# Side-chain changes in a minibinder against a Puccinia lipid transfer protein

Target, Puccinia phosphatidylglycerol/phosphatidylinositol transfer protein: MIYSGISSLIGLLLANSVRSDLIQPPPFLVQSAALVDNQGQPIIPPDISNQVAFTNCPAGDYPVYGNVESMTITPCQKATLGDPCTFVKGNNYTIQFIFTTSLSSNHPRSSIVATGKDGAYAYSGQSFNGCKYASCPVFADRRSAYTYNFHTLASSFDHLTFNLTQDVEGPSMFCAGTPIIFHK

Starting minibinder, 69 residues: QDEDDEGKVVHVSKKELKEVYDLMAEYRSTKKSNTKKKKAIYKKLLKKKKRVRYFFPGFNYFLAEAKKE

Modelled complex:
Amino acid sequence: MIYSGISSLIGLLLANSVRSDLIQPPPFLVQSAALVDNQGQPIIPPDISNQVAFTNCPAGDYPVYGNVESMTITPCQKATLGDPCTFVKGNNYTIQFIFTTSLSSNHPRSSIVATGKDGAYAYSGQSFNGCKYASCPVFADRRSAYTYNFHTLASSFDHLTFNLTQDVEGPSMFCAGTPIIFHK
Amino acid sequence: QDEDDEGKVVHVSKKELKEVYDLMAEYRSTKKSNTKKKKAIYKKLLKKKKRVRYFFPGFNYFLAEAKKE
């Protein structure tokens, strides 16, 4: 029902063209708000070796008003930057997205789905309260982090999808997935 | 409010996922003027909601928008 984020692209272009050229601000004064995790701790820039390829969820099913800047998995065992991470069952991994969205939410909803040969699972132990994984409120047009601590189970699946929506019925603030491989 | 079952494990087979996917596709491909058919598909999807809403990103959004039609 609400698509108010679509029209703000034009307004952003006009606002971005207006600046005073009489003073060049020092680089550190143009800092955005600090990027923090769900516990208020500053995000250390990810090691490039832990970056993983990701794909956005298909846009034709519902609107997504955000972009993932990066996805990292720590640790990530892979041969090249384009390869999926190789996971060991029973281990712990930190999965993190850096994203921006044109939506704001005090109570974003999170869902995580593992898919494989035999269908799909809603991954055990997740919270649908997005504030468990992101610092809330999530502000429009501001870089945000979504962090999930993934404990691998003895399951056969090859893909994870992460979806953060504005609320239970709202559009996505980001939606992205990545292939995965299990060693064993 | 739609309460989430935190911590609950739900498994949905490939067959059921395909059935739901096909219903959603049929809904989108049905002309808006064919209100009888669209309503029938919506009712079938609504019956699936509790089992499948987690497995189709945007399923709750899709249902909410379909209800307005």

The site centred on the target strand Ala120 to Ala122, which paired with the backbone of binder Val10 and Val12. The binder loop around Phe55 lay against this strand and target Phe128, while the third helix met the target loop Val168 to Pro171.

All structures and binding effects described here were computed, and however plausible, none was measured. Each mutant was compared with its parent, the best design at that point.

## 1. N60Q

Asn60, in the binder's third helix, hydrogen-bonded to the backbone of target Val168 and touched Glu169. With N60Q, predicted affinity was maintained. The longer glutamine rested against Val168 without the hydrogen bond, suggesting that the bond was replaceable. Asn60 was retained.

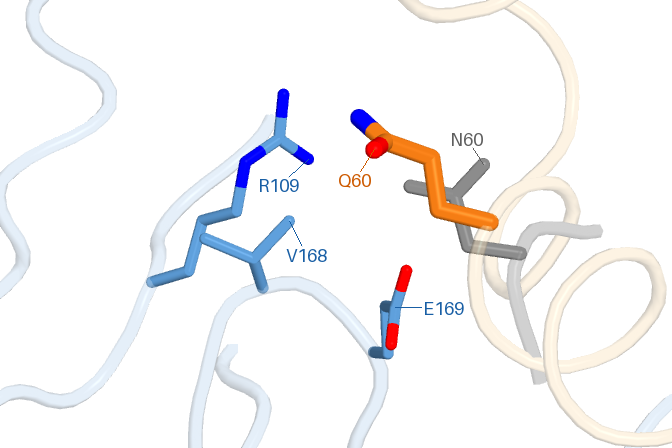
N60Q is shown with the old side chain gray, the new one orange, and target Arg109, Val168 and Glu169 blue. Each close-up shows one of several predicted models, with close polar atoms joined by dashes; the text counts only contacts that most of the models share.

## 2. Y54F

Binder loop residue Tyr54 lay against target Phe128. In the Y54F mutant, modelled binding was about as strong as in the parent, which was kept. Phenylalanine preserved the contact, so the hydroxyl appeared dispensable. Elsewhere, binder Glu6 and Leu17 lost contact with target Ser127 and Gly119, respectively.

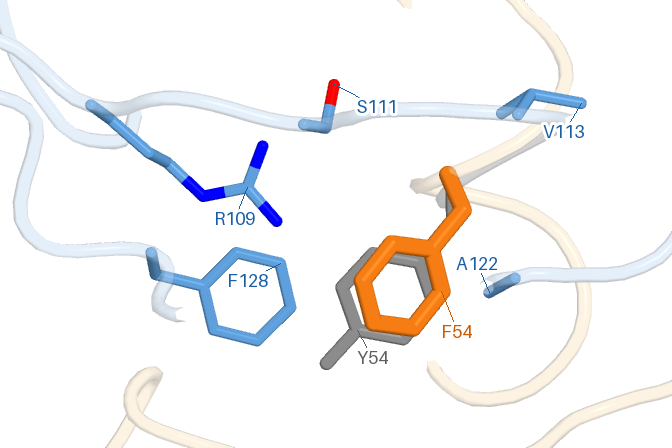
Y54F is shown with target Arg109, Ser111, Val113, Ala122 and Phe128.

## 3. L17K

Leu17, in the binder's first helix, touched target Gly119. With L17K installed, the design was predicted to be an equivalent binder, and leucine stayed. Lysine only grazed target Ala120; new contacts from binder Glu3 to target Phe128 and binder Phe62 to target Asp61 may have compensated.

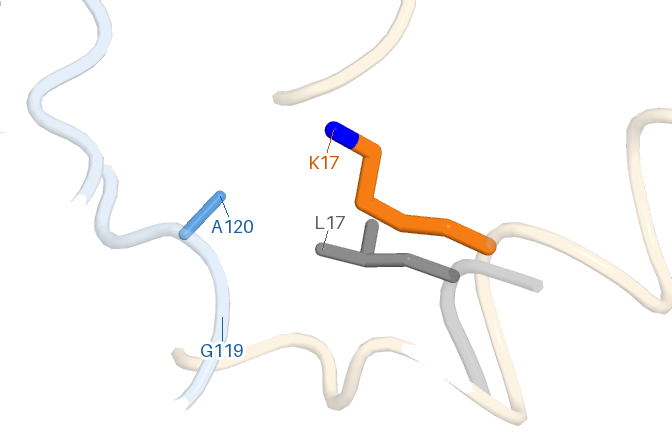
L17K is shown with target Gly119 and Ala120.

## 4. V9I

Binder loop residue Val9 rested against target Ser124. V9I left computed affinity about level and was not adopted. Isoleucine met the same serine, apparently gaining little from its extra carbon. Binder Met24 reached target Asp61, while binder Glu6 and Leu17 lost their contacts.

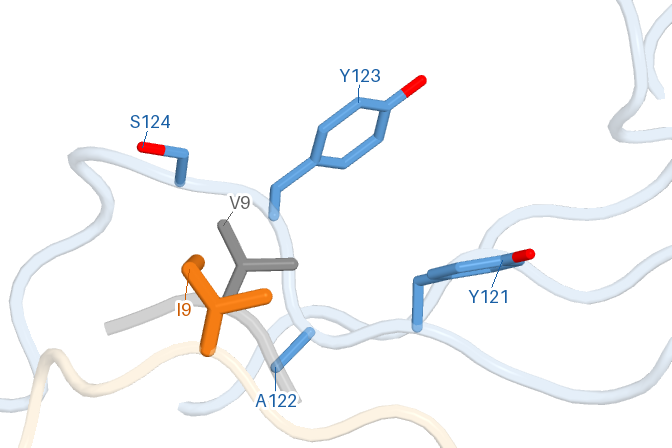
V9I is shown with target Tyr121 to Ser124.

## 5. E65V

Glu65, in the binder's third helix, had no stable target partner. In the E65V mutant, predicted binding matched the parent's, and glutamate stayed. Valine found no partner either, which probably explained why removing the charge mattered little.

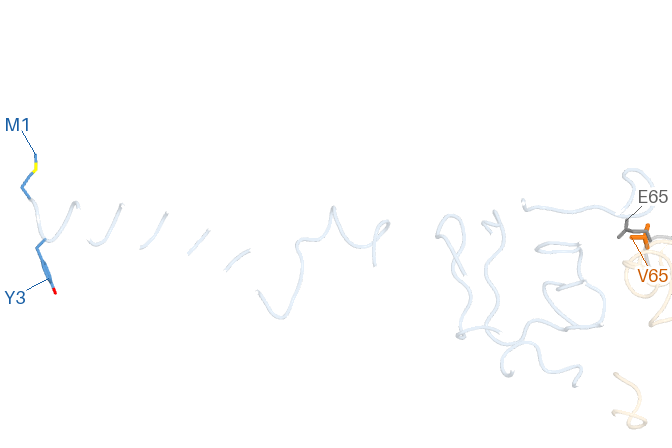
E65V is shown with target Met1 and Tyr3.

## 6. H11R

His11, on the binder strand, hydrogen-bonded to the backbone of target Asp118 and leaned on Tyr121. With H11R installed, binding was predicted to be equivalent. Arginine kept only the Tyr121 contact, perhaps the more important one, and binder Leu17 left target Gly119. His11 remained.

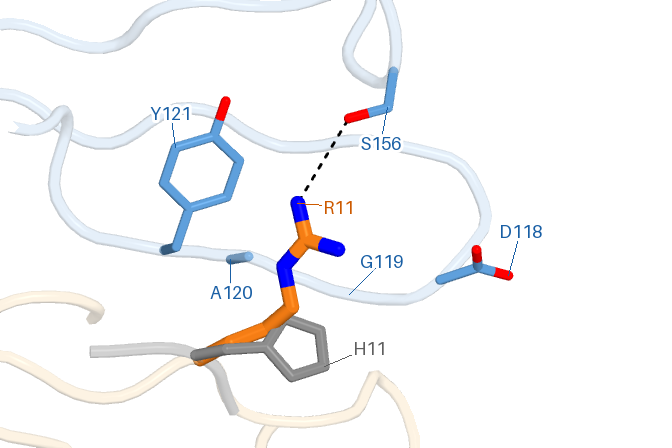
H11R is shown with target Asp118 to Tyr121 and Ser156.

## 7. Y54N

Y54N replaced the binder ring touching target Phe128 with a small amide. Predicted affinity improved. Asparagine still met Phe128 and added a hydrogen bond to target Arg109, although binder Glu6 lost target Ser127. Since phenylalanine had brought no gain, the likely cause was an acceptor well placed for the arginine. This mutant became the parent.

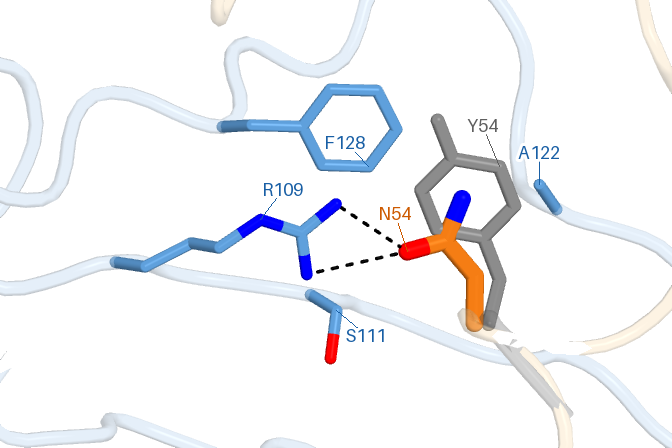
Y54N is shown with target Arg109, Ser111, Ala122 and Phe128.

## 8. Y21Q

Tyr21, in the binder's first helix, made no lasting target contact. In the Y21Q mutant, modelled binding was about as strong as in the parent. Glutamine was similarly unengaged, suggesting that the interface did not need this ring. The change was dropped.

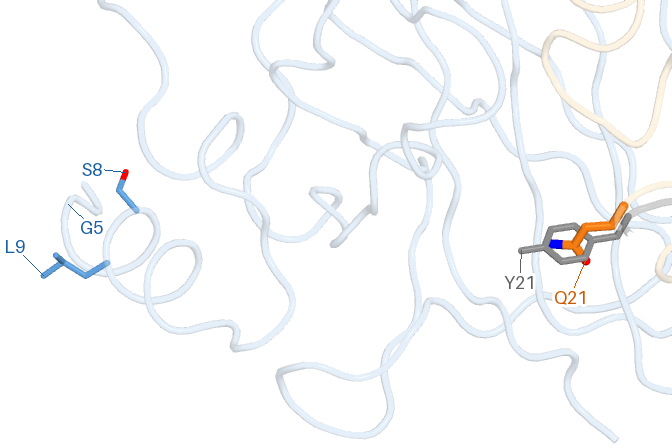
Y21Q is shown with target Gly5, Ser8 and Leu9.

## 9. E16I

Binder Glu16, in the same helix, also lacked a consistent partner. With E16I installed, the design was predicted to bind comparably. The binder shifted on the target, but isoleucine apparently found no surface to cover, and the parent stood.

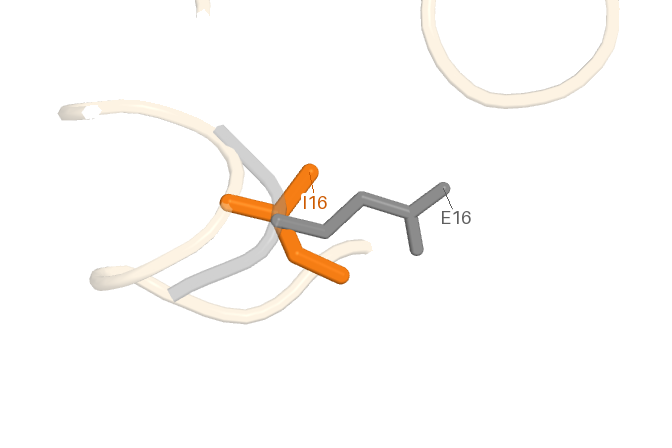
E16I is shown with no target residue close enough to draw.

## 10. K18F

Lys18, in the binder's first helix, had no persistent target contact. With K18F, predicted affinity worsened, and lysine was kept. Phenylalanine had none either, so the contacts did not explain the loss.

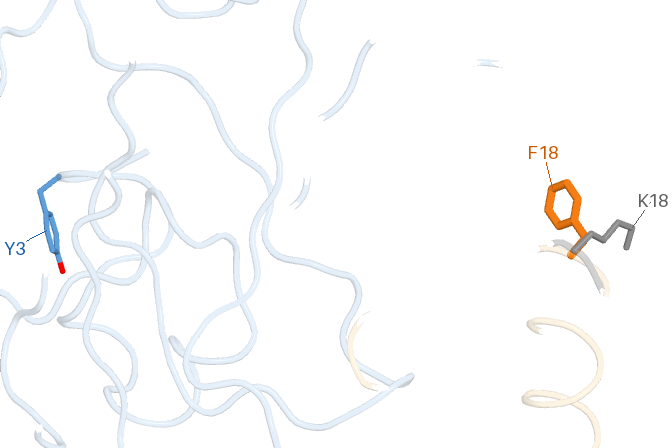
K18F is shown with target Tyr3.

## 11. E16K

E16K reversed the charge of binder Glu16, which lay clear of the target. In this mutant, computed binding resembled the parent's. Lysine also stayed clear; together with E16I, this suggested that charge mattered little here. Glu16 was retained.

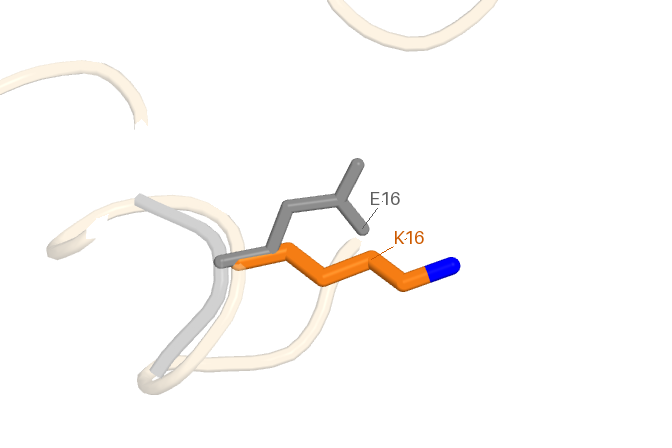
E16K is shown with no target residue within drawing range.

## 12. F55H

Binder loop residue Phe55 covered target Val113 and Ala120 to Ala122. With F55H installed, the design was predicted to be a superior binder. Histidine gave up Val113, kept the other contacts and hydrogen-bonded to the Ala122 backbone, while binder Asn60 lost target Glu169. A smaller, polar ring probably suited the strand's exposed backbone better. F55H was carried forward with Y54N.

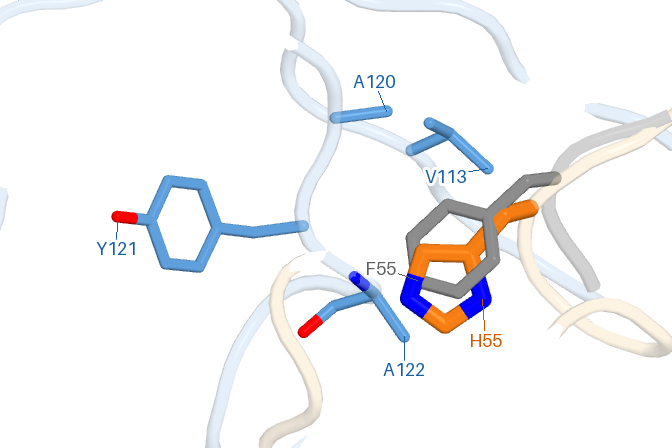
F55H is shown with target Val113 and Ala120 to Ala122.

## 13. D5R

In this parent, binder loop residue Asp5 touched target Phe128. With D5R, predicted affinity was maintained. Arginine held no stable contact, implying that the original one contributed little. The change was not kept.

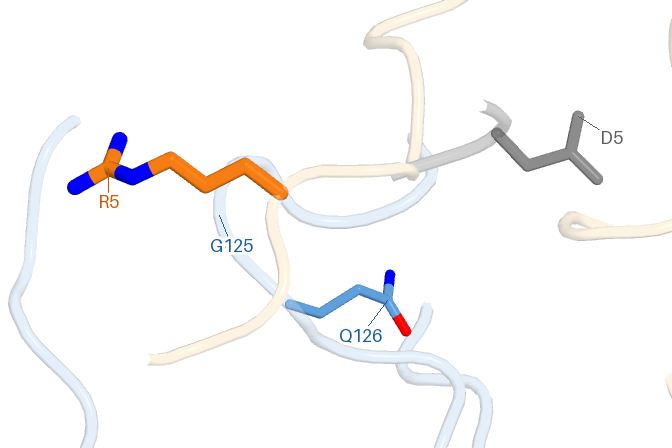
D5R is shown with target Gly125 and Gln126, the old binder overlaid on the new pose.

## 14. P57W

Binder loop residue Pro57 sat against target Tyr62. In the P57W mutant, modelled binding was weaker than in the parent. Tryptophan touched target Cys57, Tyr62, Thr161, Asn163 and Cys175, and its backbone hydrogen-bonded to Asn163, but the binder moved. The added bulk or the loss of proline's rigidity may have disturbed the overall fit. Pro57 stayed.

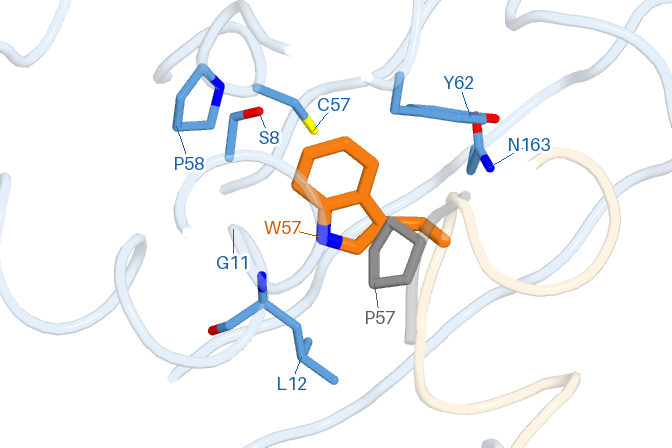
P57W is shown with target residues including Cys57, Tyr62 and Asn163, the old binder overlaid on the new pose.

## 15. N60F

Binder Asn60 still hydrogen-bonded to the backbone of target Val168. With N60F installed, the design was predicted to be an inferior binder and was set aside. Phenylalanine contacted target Arg109, Val168 and Glu169 without that bond. Binder His55 lost its packing against target Ala122, and binder Arg53 no longer lay near the like-charged Arg109. Glutamine had lost the hydrogen bond harmlessly in an earlier parent, so a bulky nonpolar ring between charged residues was the likelier problem.

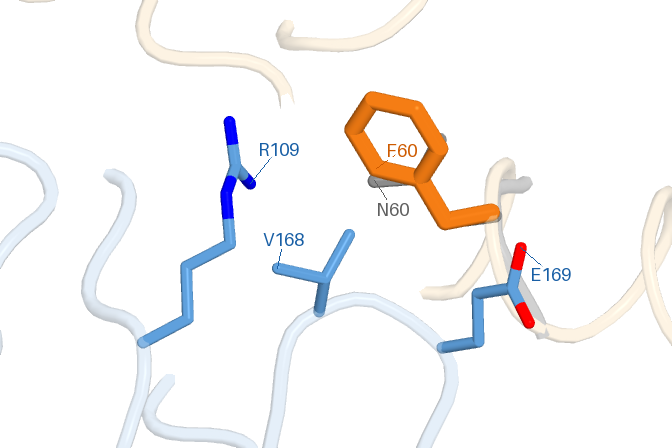
N60F is shown with target Arg109, Val168 and Glu169.

## 16. L17K

L17K recurred in a parent where binder Leu17 only brushed target Ala120. Computed affinity was again maintained, and leucine stayed. Lysine skimmed target Thr115 and Ala120, consistent with a tolerant position at the rim.

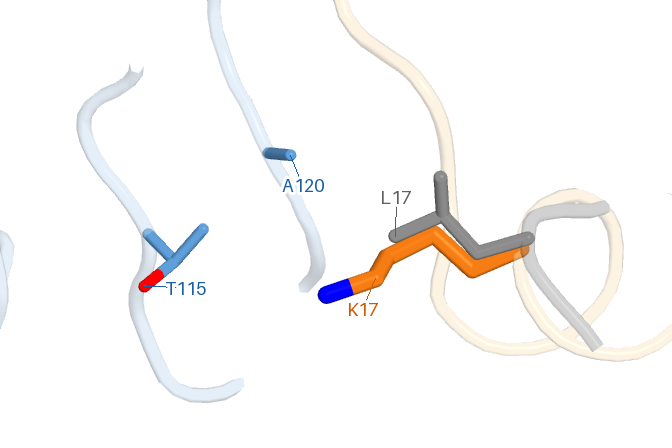
L17K is shown with target Thr115 and Ala120.

## 17. V10L

Val10, just before the binder strand, by now made only faint contact with target Ala120 to Ala122. In the V10L mutant, predicted binding was stronger than in the parent. Leucine settled against target Tyr121 and formed the backbone hydrogen bond with Ala122 seen in the starting design. Its longer reach to the aromatic ring probably steadied the strand pairing. The change was kept.

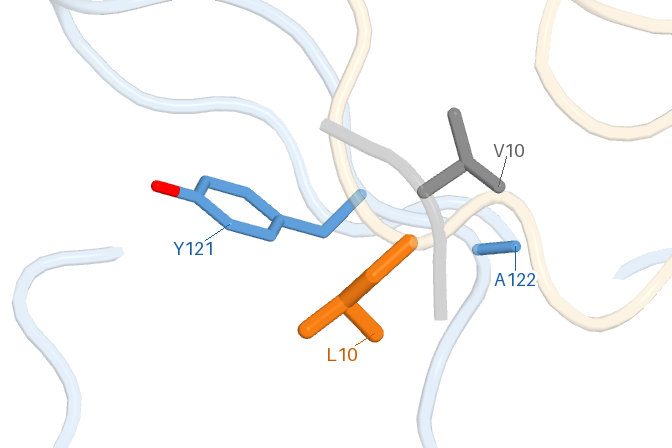
V10L is shown with target Tyr121 and Ala122.

## Final design and site preferences

The best design, V10L+Y54N+F55H, had a confidently modelled interface and was predicted to bind far better than the start.

Final sequence: QDEDDEGKVLHVSKKELKEVYDLMAEYRSTKKSNTKKKKAIYKKLLKKKKRVRNHFPGFNYFLAEAKKE

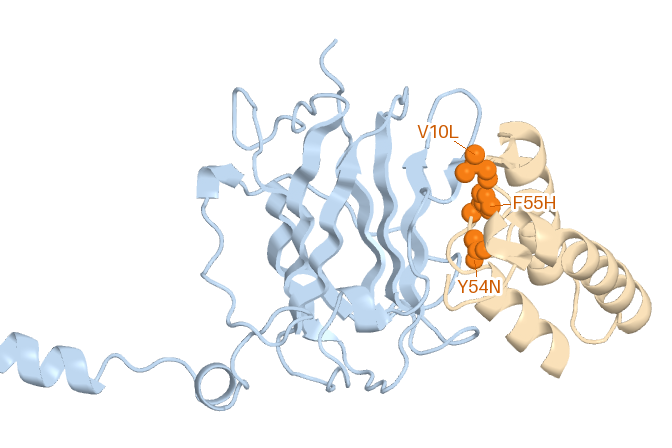
The final complex is shown with the target pale blue, the binder pale orange and the V10L+Y54N+F55H side chains as orange spheres.

The predictions favored backbone pairing of binder positions 10 and 12 with target Ala122 and Ala120, supported by a hydrophobic side chain at 10 long enough to reach target Tyr121. Binder His11 and Lys14 extended this edge by bonding to the backbones of target Asp118 and Lys117. Binder Tyr61, never varied, supplied an aromatic ring against target Tyr62, Pro63 and Glu169 to Pro171.

In the binder loop, the predictions favored a small hydrogen-bond acceptor at 54, facing target Arg109, and a compact polar ring at 55. The His55 hydrogen bond was absent from the final model, so its role remained uncertain. Either amide served at binder position 60, and most changes outside the interface gained nothing. The changes to avoid, by these predictions, were large aromatics at binder positions 18, 57 and 60, even where they added contacts.